# Side-chain swaps in a minibinder against a DNA repair methyltransferase

A lone phenylalanine stands out among the lysines, the arginine and the mostly small or polar residues of one surface patch on the target, methylated-DNA--[protein]-cysteine S-methyltransferase from Alphaproteobacteria.

Target sequence: MKKLNGTKFQISVWKEIKKIPRGQTKTYKDIAVALKKPKSSRAVANACGKNPLLIEIPCHRVIRSDGKLGGYSGKGGMKQKRKLLKEEGAL

Starting minibinder, 80 residues: MSLEEAKALRRRIDAMLDAADRMVDREFAEIRRRLKEAGLLGEKEAEELQKAHNAITEMLEEAYMKTRELFDKLEERLAQ

A model of the two together, with the target as the first chain:
Amino acid sequence: MKKLNGTKFQISVWKEIKKIPRGQTKTYKDIAVALKKPKSSRAVANACGKNPLLIEIPCHRVIRSDGKLGGYSGKGGMKQKRKLLKEEGAL
Amino acid sequence: MSLEEAKALRRRIDAMLDAADRMVDREFAEIRRRLKEAGLLGEKEAEELQKAHNAITEMLEEAYMKTRELFDKLEERLAQ
Repeated sequence: MKKLNGTKFQISVWKEIKKIPRGQTKTYKDIAVALKKPKSSRAVANACGKNPLLIEIPCHRVIRSDGKLGGYSGKGGMKQKRKLLKEEGAL
Repeated sequence: MSLEEAKALRRRIDAMLDAADRMVDREFAEIRRRLKEAGLLGEKEAEELQKAHNAITEMLEEAYMKTRELFDKLEERLAQ
């Protein structure tokens, strides 16, 4: 298993994201609530952007609560995020 | 202070925290790059740098949450 370098909060965010199955999405707020830190959705979004393992940690499955996709740190940006979600049946 | 002024202040503080967060990441990446080029970045040094980087990032994470808590309450009061 690859060693995760990050704050305790970042690691907890990435672990929650790993739980999201292919074909589903969660919001940044859903993640914040799951961590029992409901005021942390902006910090969750920042942690998503620092995801060190884009294949193993599917940050593309996390979107905004208003339905907009938000950012994606992987190559191709939001275009690639939309493509991945469509391929997975989550859009 | 009006609701609009509170919202503007919130946006400025969030932008400042975002900029600080990016700057911290950039500066630590530069330090690592320069030490590696000089042959001075062993495993121990890399761990110490990561530890320092994490400590500062944790402060920023706390600041985001405290800012959110403060402005949620302030905006609620001003919106009455």

All structures and binding effects here are inferred by computation, and none has been measured. Each mutant is made from, and compared with, the best design so far, called the reference.

## 1. Gln50Met + Glu58Asp

Gln50Met + Glu58Asp underperforms the starting design in silico. Both swaps lie in binder helix 2, where one trades an amide for a hydrophobic side chain and the other shortens an acid. Neither design can be placed reliably on the target, so contacts offer no explanation.

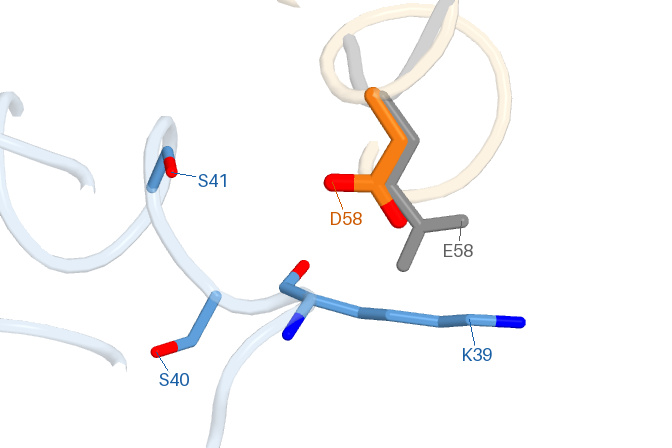
Glu58Asp near target Lys39, Ser40 and Ser41, with the old binder laid onto the new pose; close-ups show the old side chain in gray, the new in orange and target residues in blue. Here and below, any dashes link polar atoms that lie close in one sampled model; the text follows the consensus of the predictions, so the two can differ.

## 2. Glu58Phe

Glu58Phe is predicted to bind more weakly than the reference. An aromatic ring replaces the same helix 2 acid, and the binder's placement remains uncertain.

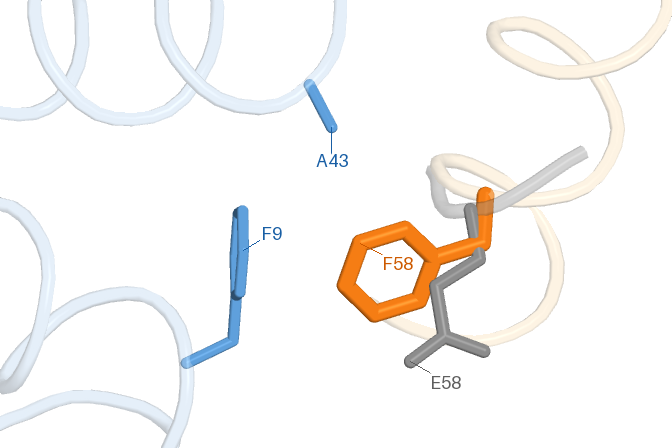
Glu58Phe with target Phe9 and Ala43, the old binder superimposed on the new pose.

## 3. Asp21Asn + Tyr64Glu

Asp21Asn + Tyr64Glu is predicted to be tolerated, faring about the same as the reference, and is not kept. The pair removes a negative charge from helix 1 and adds one to helix 2 at the cost of a ring. No dependable pose emerges, and the swaps could be individually neutral or cancel out.

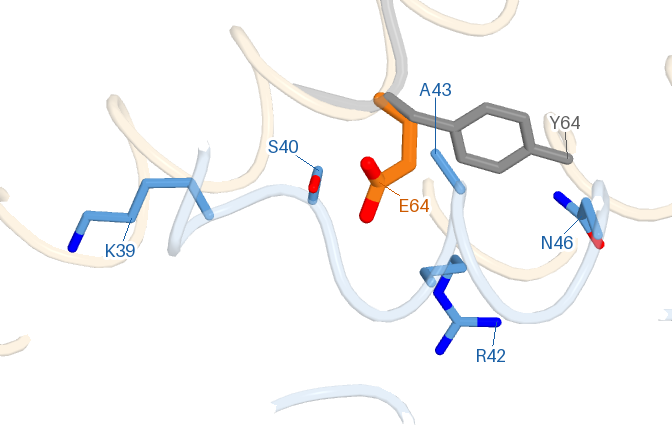
Tyr64Glu with target Lys39, Ser40, Arg42, Ala43 and Asn46.

## 4. Asp14Leu

The Asp14Leu mutant is expected to be a weaker binder. Leucine has a branched shape like the helix 1 aspartate but no charge. With neither complex well defined, the loss cannot be traced to a contact.

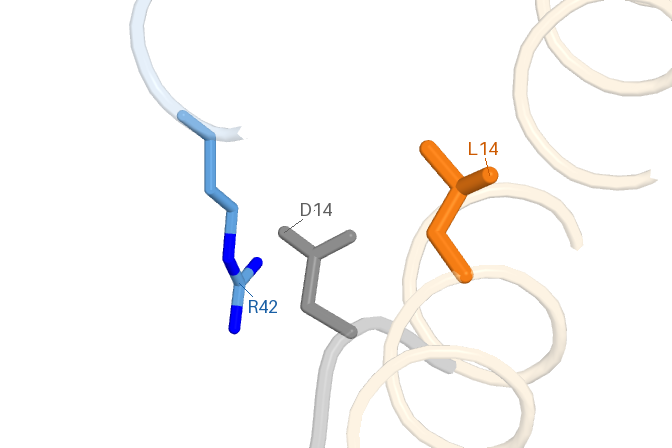
Asp14Leu with target Arg42.

## 5. Asp14Leu + Ile56Val

Asp14Leu + Ile56Val is also predicted to bind worse than the reference. Trimming a carbon from the helix 2 isoleucine neither turns the leucine swap into a gain nor settles where the binder sits.

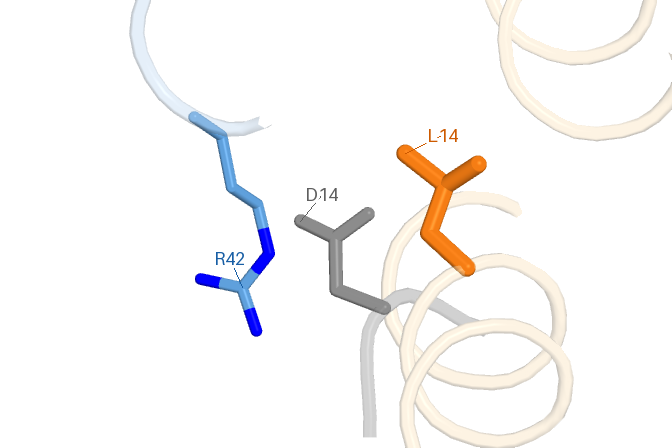
Asp14Leu in the double mutant, with target Arg42.

## 6. Asp21Glu + Asn54Asp

Together, Asp21Glu + Asn54Asp are predicted to be damaging. They lengthen an acid in helix 1 and introduce another in helix 2. The pose stays unresolved, which suggests that extra negative charge is not enough by itself, even against a lysine-rich target.

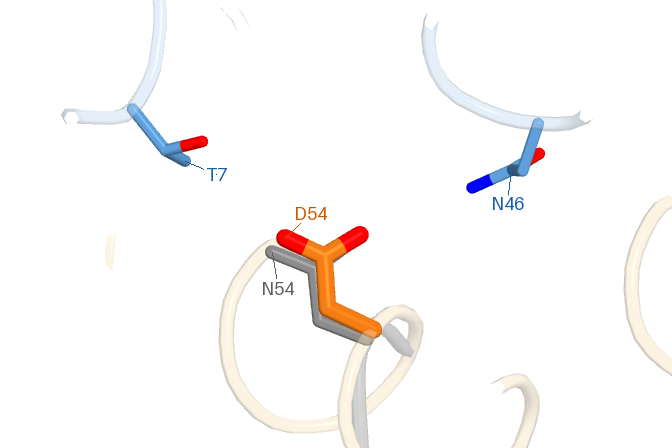
Asn54Asp with target Thr7 and Asn46, the old binder laid onto the new pose.

## 7. Asp14Tyr

Asp14Tyr underperforms in silico, so the starting design remains the reference. Like leucine, the bulky tyrosine removes a helix 1 charge without producing a trustworthy model of the complex.

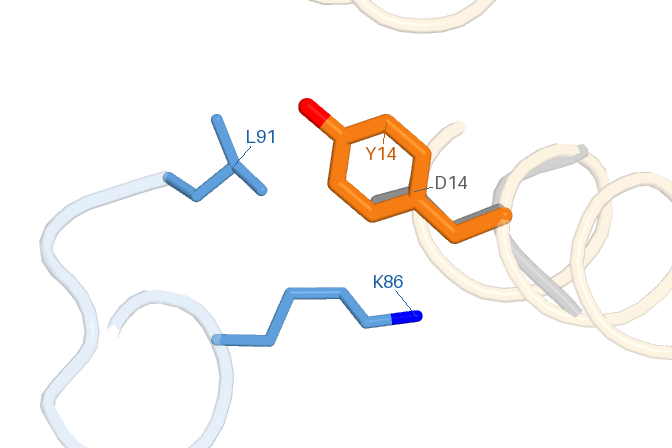
Asp14Tyr with target Lys86 and Leu91, the old binder superimposed on the new pose.

## 8. Asp21Ser

Asp21Ser is predicted to bind far more tightly and becomes the reference. The binder now adopts a well-defined pose, in which Ser21 on helix 1 hydrogen-bonds to target Asn46 and Lys50.

An aspartate might seem the natural partner for a lysine, but a small hydroxyl that can both donate and accept hydrogen bonds may fit this spot better. The larger asparagine and glutamate bring no gain in mutants 3 and 6, although each comes with a second swap.

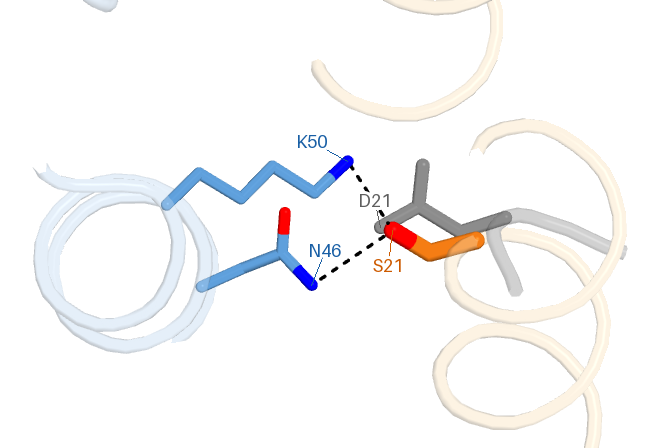
Asp21Ser with target Asn46 and Lys50.

## 9. Asp14Glu

Asp14Glu is expected to make a much weaker binder than the new reference. Binder Asp14 rests against target Arg42, whereas with glutamate the whole pose becomes uncertain. The charge is unchanged, so the added length or flexibility is the likely problem.

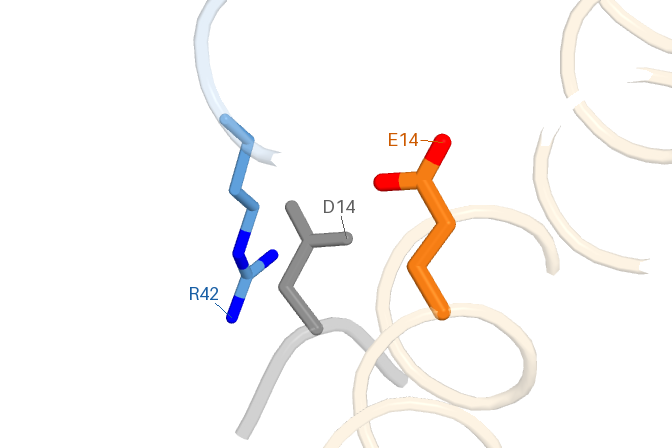
Asp14Glu with target Arg42.

## 10. Glu76Arg

Glu76Arg is predicted to bind worse. The glutamate, near the end of helix 2, has no lasting contact with the target, while the arginine brings a positive charge close to target Lys39. Repulsion between the two plausibly accounts for the loss.

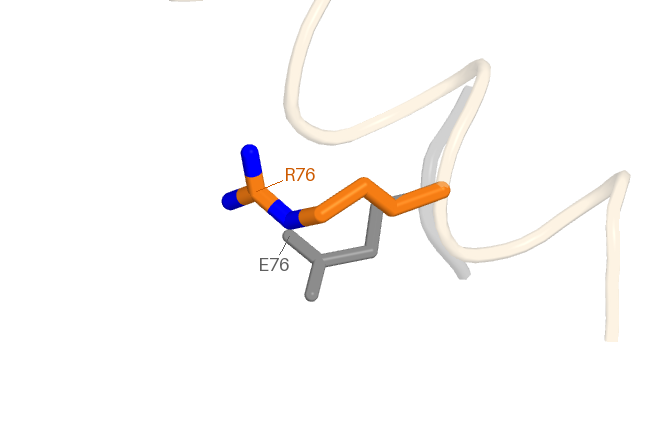
Glu76Arg, with no target residue near enough to be drawn.

## 11. Leu70Phe

Leu70Phe underperforms in silico by a wide margin. Neither side chain at this helix 2 position touches the target consistently, so the interface does not explain the result. The larger ring might disturb how the binder's own helices fit together.

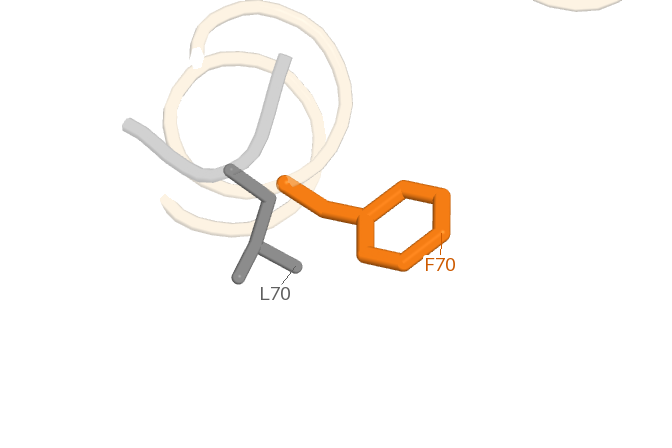
Leu70Phe, with no target residue within drawing range.

## 12. Asp14Gln + Ser21Asn

Asp14Gln + Ser21Asn is predicted to be severely damaging. In the reference, these helix 1 positions lie against target Arg42 and hydrogen-bond to target Asn46 and Lys50, respectively. The mutant has no reliable placement. Both amides are larger than the residues they replace and may fit poorly, but their effects cannot be separated.

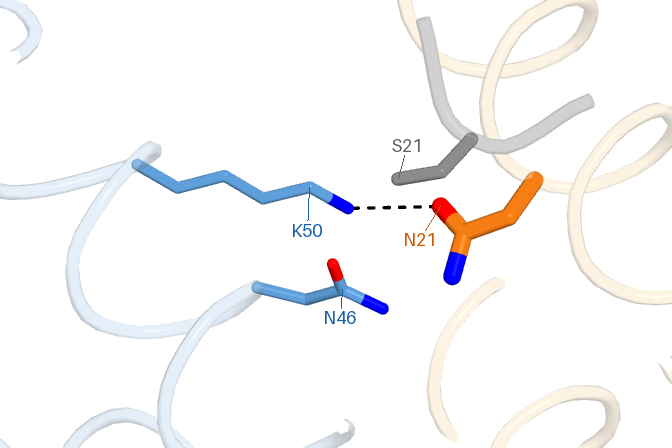
Ser21Asn with target Asn46 and Lys50.

## 13. Thr67Ser

With Thr67Ser, the design is predicted to bind far more weakly. Binder Thr67, in helix 2, makes no persistent target contact, yet losing its methyl group leaves the pose in doubt. Interface contacts give no reason, though the methyl may support the binder's internal packing.

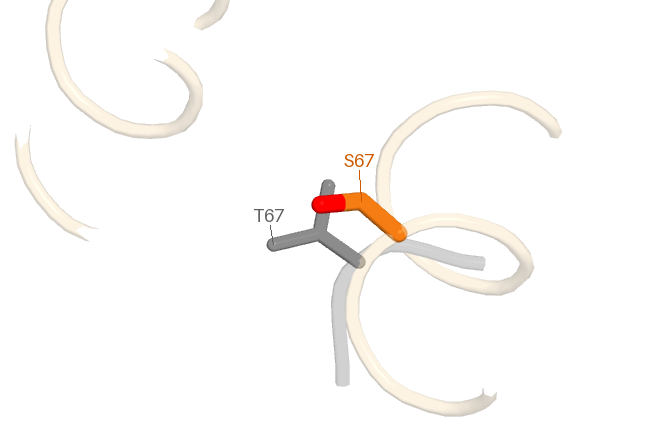
Thr67Ser, with no target residue close enough to show.

## 14. Asn54Ser + Glu58Asn

Asn54Ser + Glu58Asn is expected to be a far weaker binder. On helix 2 of the reference, Asn54 hydrogen-bonds to the backbone of target Gly6 and nestles against Gly6 and Thr7, while binder Glu58 also leans on that threonine. The mutant no longer docks convincingly. Its shorter side chains may fail to reach this target loop, though either swap could be responsible.

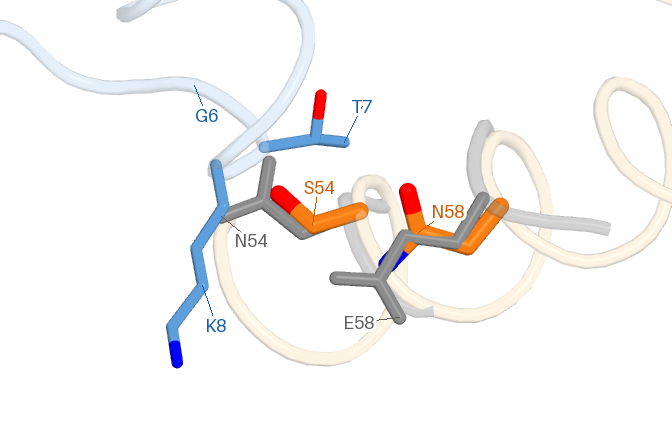
Asn54Ser + Glu58Asn laid onto the earlier design's pose, with target Gly6, Thr7 and Lys8.

## 15. Ser21His + Asp25Leu

Ser21His + Asp25Leu greatly underperforms in silico. Binder Asp25 sits one helical turn from Ser21, where it lies against target Lys50 and forms a salt bridge with it. The swaps therefore replace both of these polar partners of the lysine, one with a bulky ring and one with a hydrocarbon. That probably explains the loss of a clear pose, without showing which swap matters more.

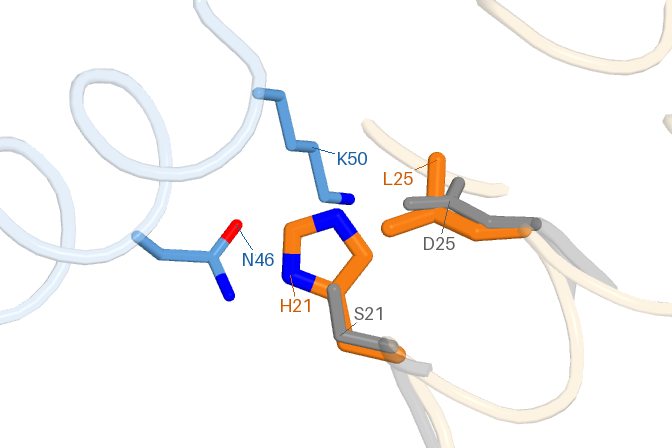
Ser21His + Asp25Leu laid onto the earlier design's pose, with target Asn46 and Lys50.

## 16. Thr57Ser + Met65Trp

The Thr57Ser + Met65Trp mutant is predicted to bind much worse. Along helix 2 of the reference, Thr57 touches target Thr7, and Met65 fits against target Phe9 and Ser40. After the swaps, the complex is poorly defined. Serine may offer too little surface, rigid tryptophan may crowd a space suited to flexible methionine, or both.

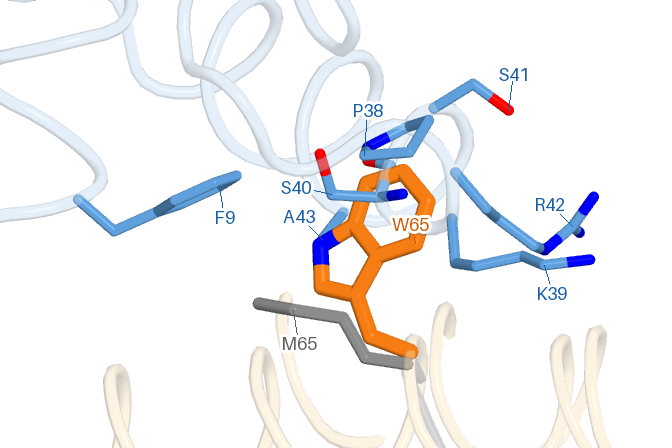
Met65Trp laid onto the earlier design's pose, with target Phe9 and Pro38 through Ala43.

## 17. Thr57Arg

Thr57Arg is predicted to be highly damaging. The compact threonine that meets target Thr7 gives way to a long, positive side chain, and the binder loses its settled position. Crowding and repulsion from the basic target surface are both plausible causes.

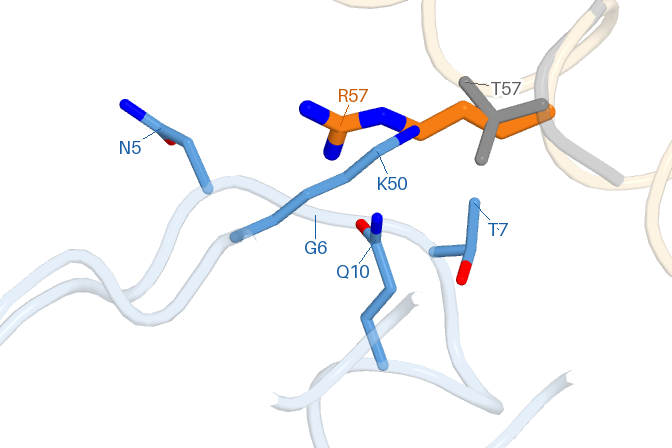
Thr57Arg laid onto the earlier design's pose, with target Asn5, Gly6, Thr7, Gln10 and Lys50.

## 18. Asp25Tyr

Asp25Tyr is predicted to bind much more weakly, leaving the Asp21Ser design as the reference. Tyrosine cannot reproduce the aspartate's salt bridge to target Lys50, and no credible pose remains. This single swap agrees with mutant 15 in suggesting that binder position 25 needs a negative charge, a compact side chain or both.

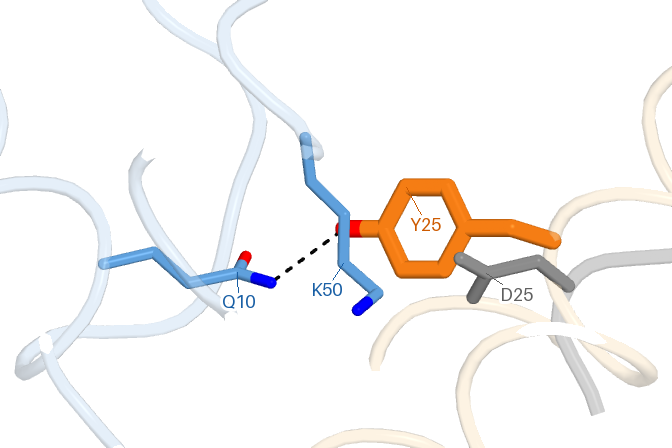
Asp25Tyr with target Gln10 and Lys50.

## 19. Arg10Asp + Arg68Glu

Arg10Asp + Arg68Glu far outperforms the reference in silico, and both swaps are kept. In helix 1, binder Arg10 has no regular partner on the target, whereas Asp10 forms a salt bridge with target Arg42.

In helix 2, binder Arg68 hydrogen-bonds to target Ser41 but presses against the similarly charged target Lys39. Glu68 removes that conflict, keeps a hydrogen bond to Ser41 and lies along the target stretch from Lys39 to Arg42. It also hydrogen-bonds to the backbone of target Ser41 and Arg42. These residues begin a helix, where exposed backbone NH groups typically suit a carboxylate.

Elsewhere, binder Met65 gains contact with target Ala43, while target Arg42 gives up its contact with binder Asp14 and its salt bridge with binder Asp18. Better charge matching probably drives the gain, but neither reversal is tested alone.

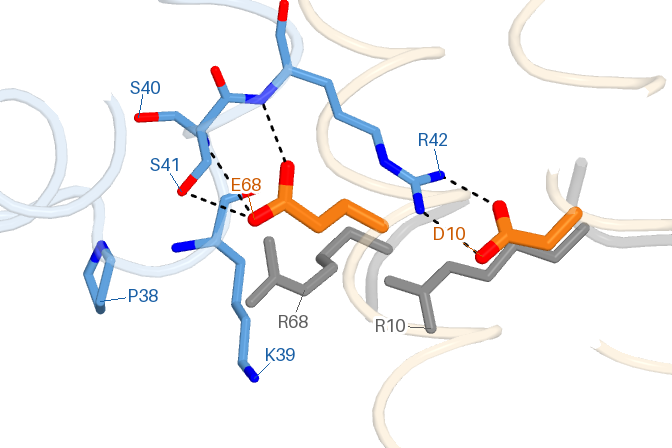
Arg10Asp + Arg68Glu with target Pro38, Lys39, Ser40, Ser41 and Arg42.

## The resulting design

The best design overall is mutant 19, which carries Arg10Asp + Asp21Ser + Arg68Glu. It is predicted to bind far better than the starting design, and its interface is modelled with confidence.

Final sequence: MSLEEAKALDRRIDAMLDAASRMVDREFAEIRRRLKEAGLLGEKEAEELQKAHNAITEMLEEAYMKTEELFDKLEERLAQ

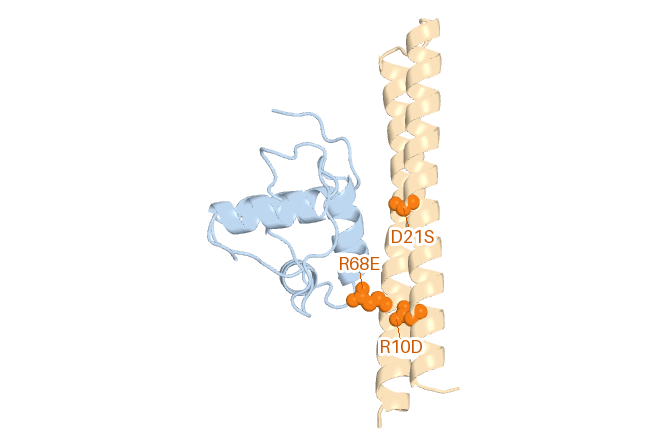
The whole final complex, with the target in pale blue, the binder in pale orange and side chains that differ from the start as orange spheres.

## What this target wants from a binder

The predictions favor acids placed to meet the target's positive side chains: binder Asp10 with target Arg42, binder Asp25 with target Lys50, and binder Asp72 with target Lys39, which binder Glu69 also touches. They favor glutamate at binder position 68, reaching the backbone of target Ser41 and Arg42. At position 21 they prefer a small, neutral serine for hydrogen bonding to target Asn46 and Lys50.

Helix 2 supplies most of the modelled close fit. Binder Gln50, Asn54, Thr57 and Glu58 cover the target loop from Asn5 to Thr7, with the amide at 54 bonding to backbone and a compact side chain favored at 57. Binder Glu61 hydrogen-bonds to target Thr7 and touches Phe9, though it is never varied. The ring of binder Tyr64 lies over target Arg42, Ala43 and Asn46, and the flexible, hydrophobic Met65 meets target Phe9, Ser40 and Ala43.

The predictions disfavor positive charge near target Lys39, arginine at binder position 57 and tyrosine at 25. On the weaker evidence of paired swaps, they also disfavor extra bulk at 21 and 65 and shorter side chains facing the target's Thr7 loop. Binder Asp14, Thr67 and Leu70 appear best retained: none holds a steady target contact in the final model, yet every mutant that alters them is predicted to bind worse.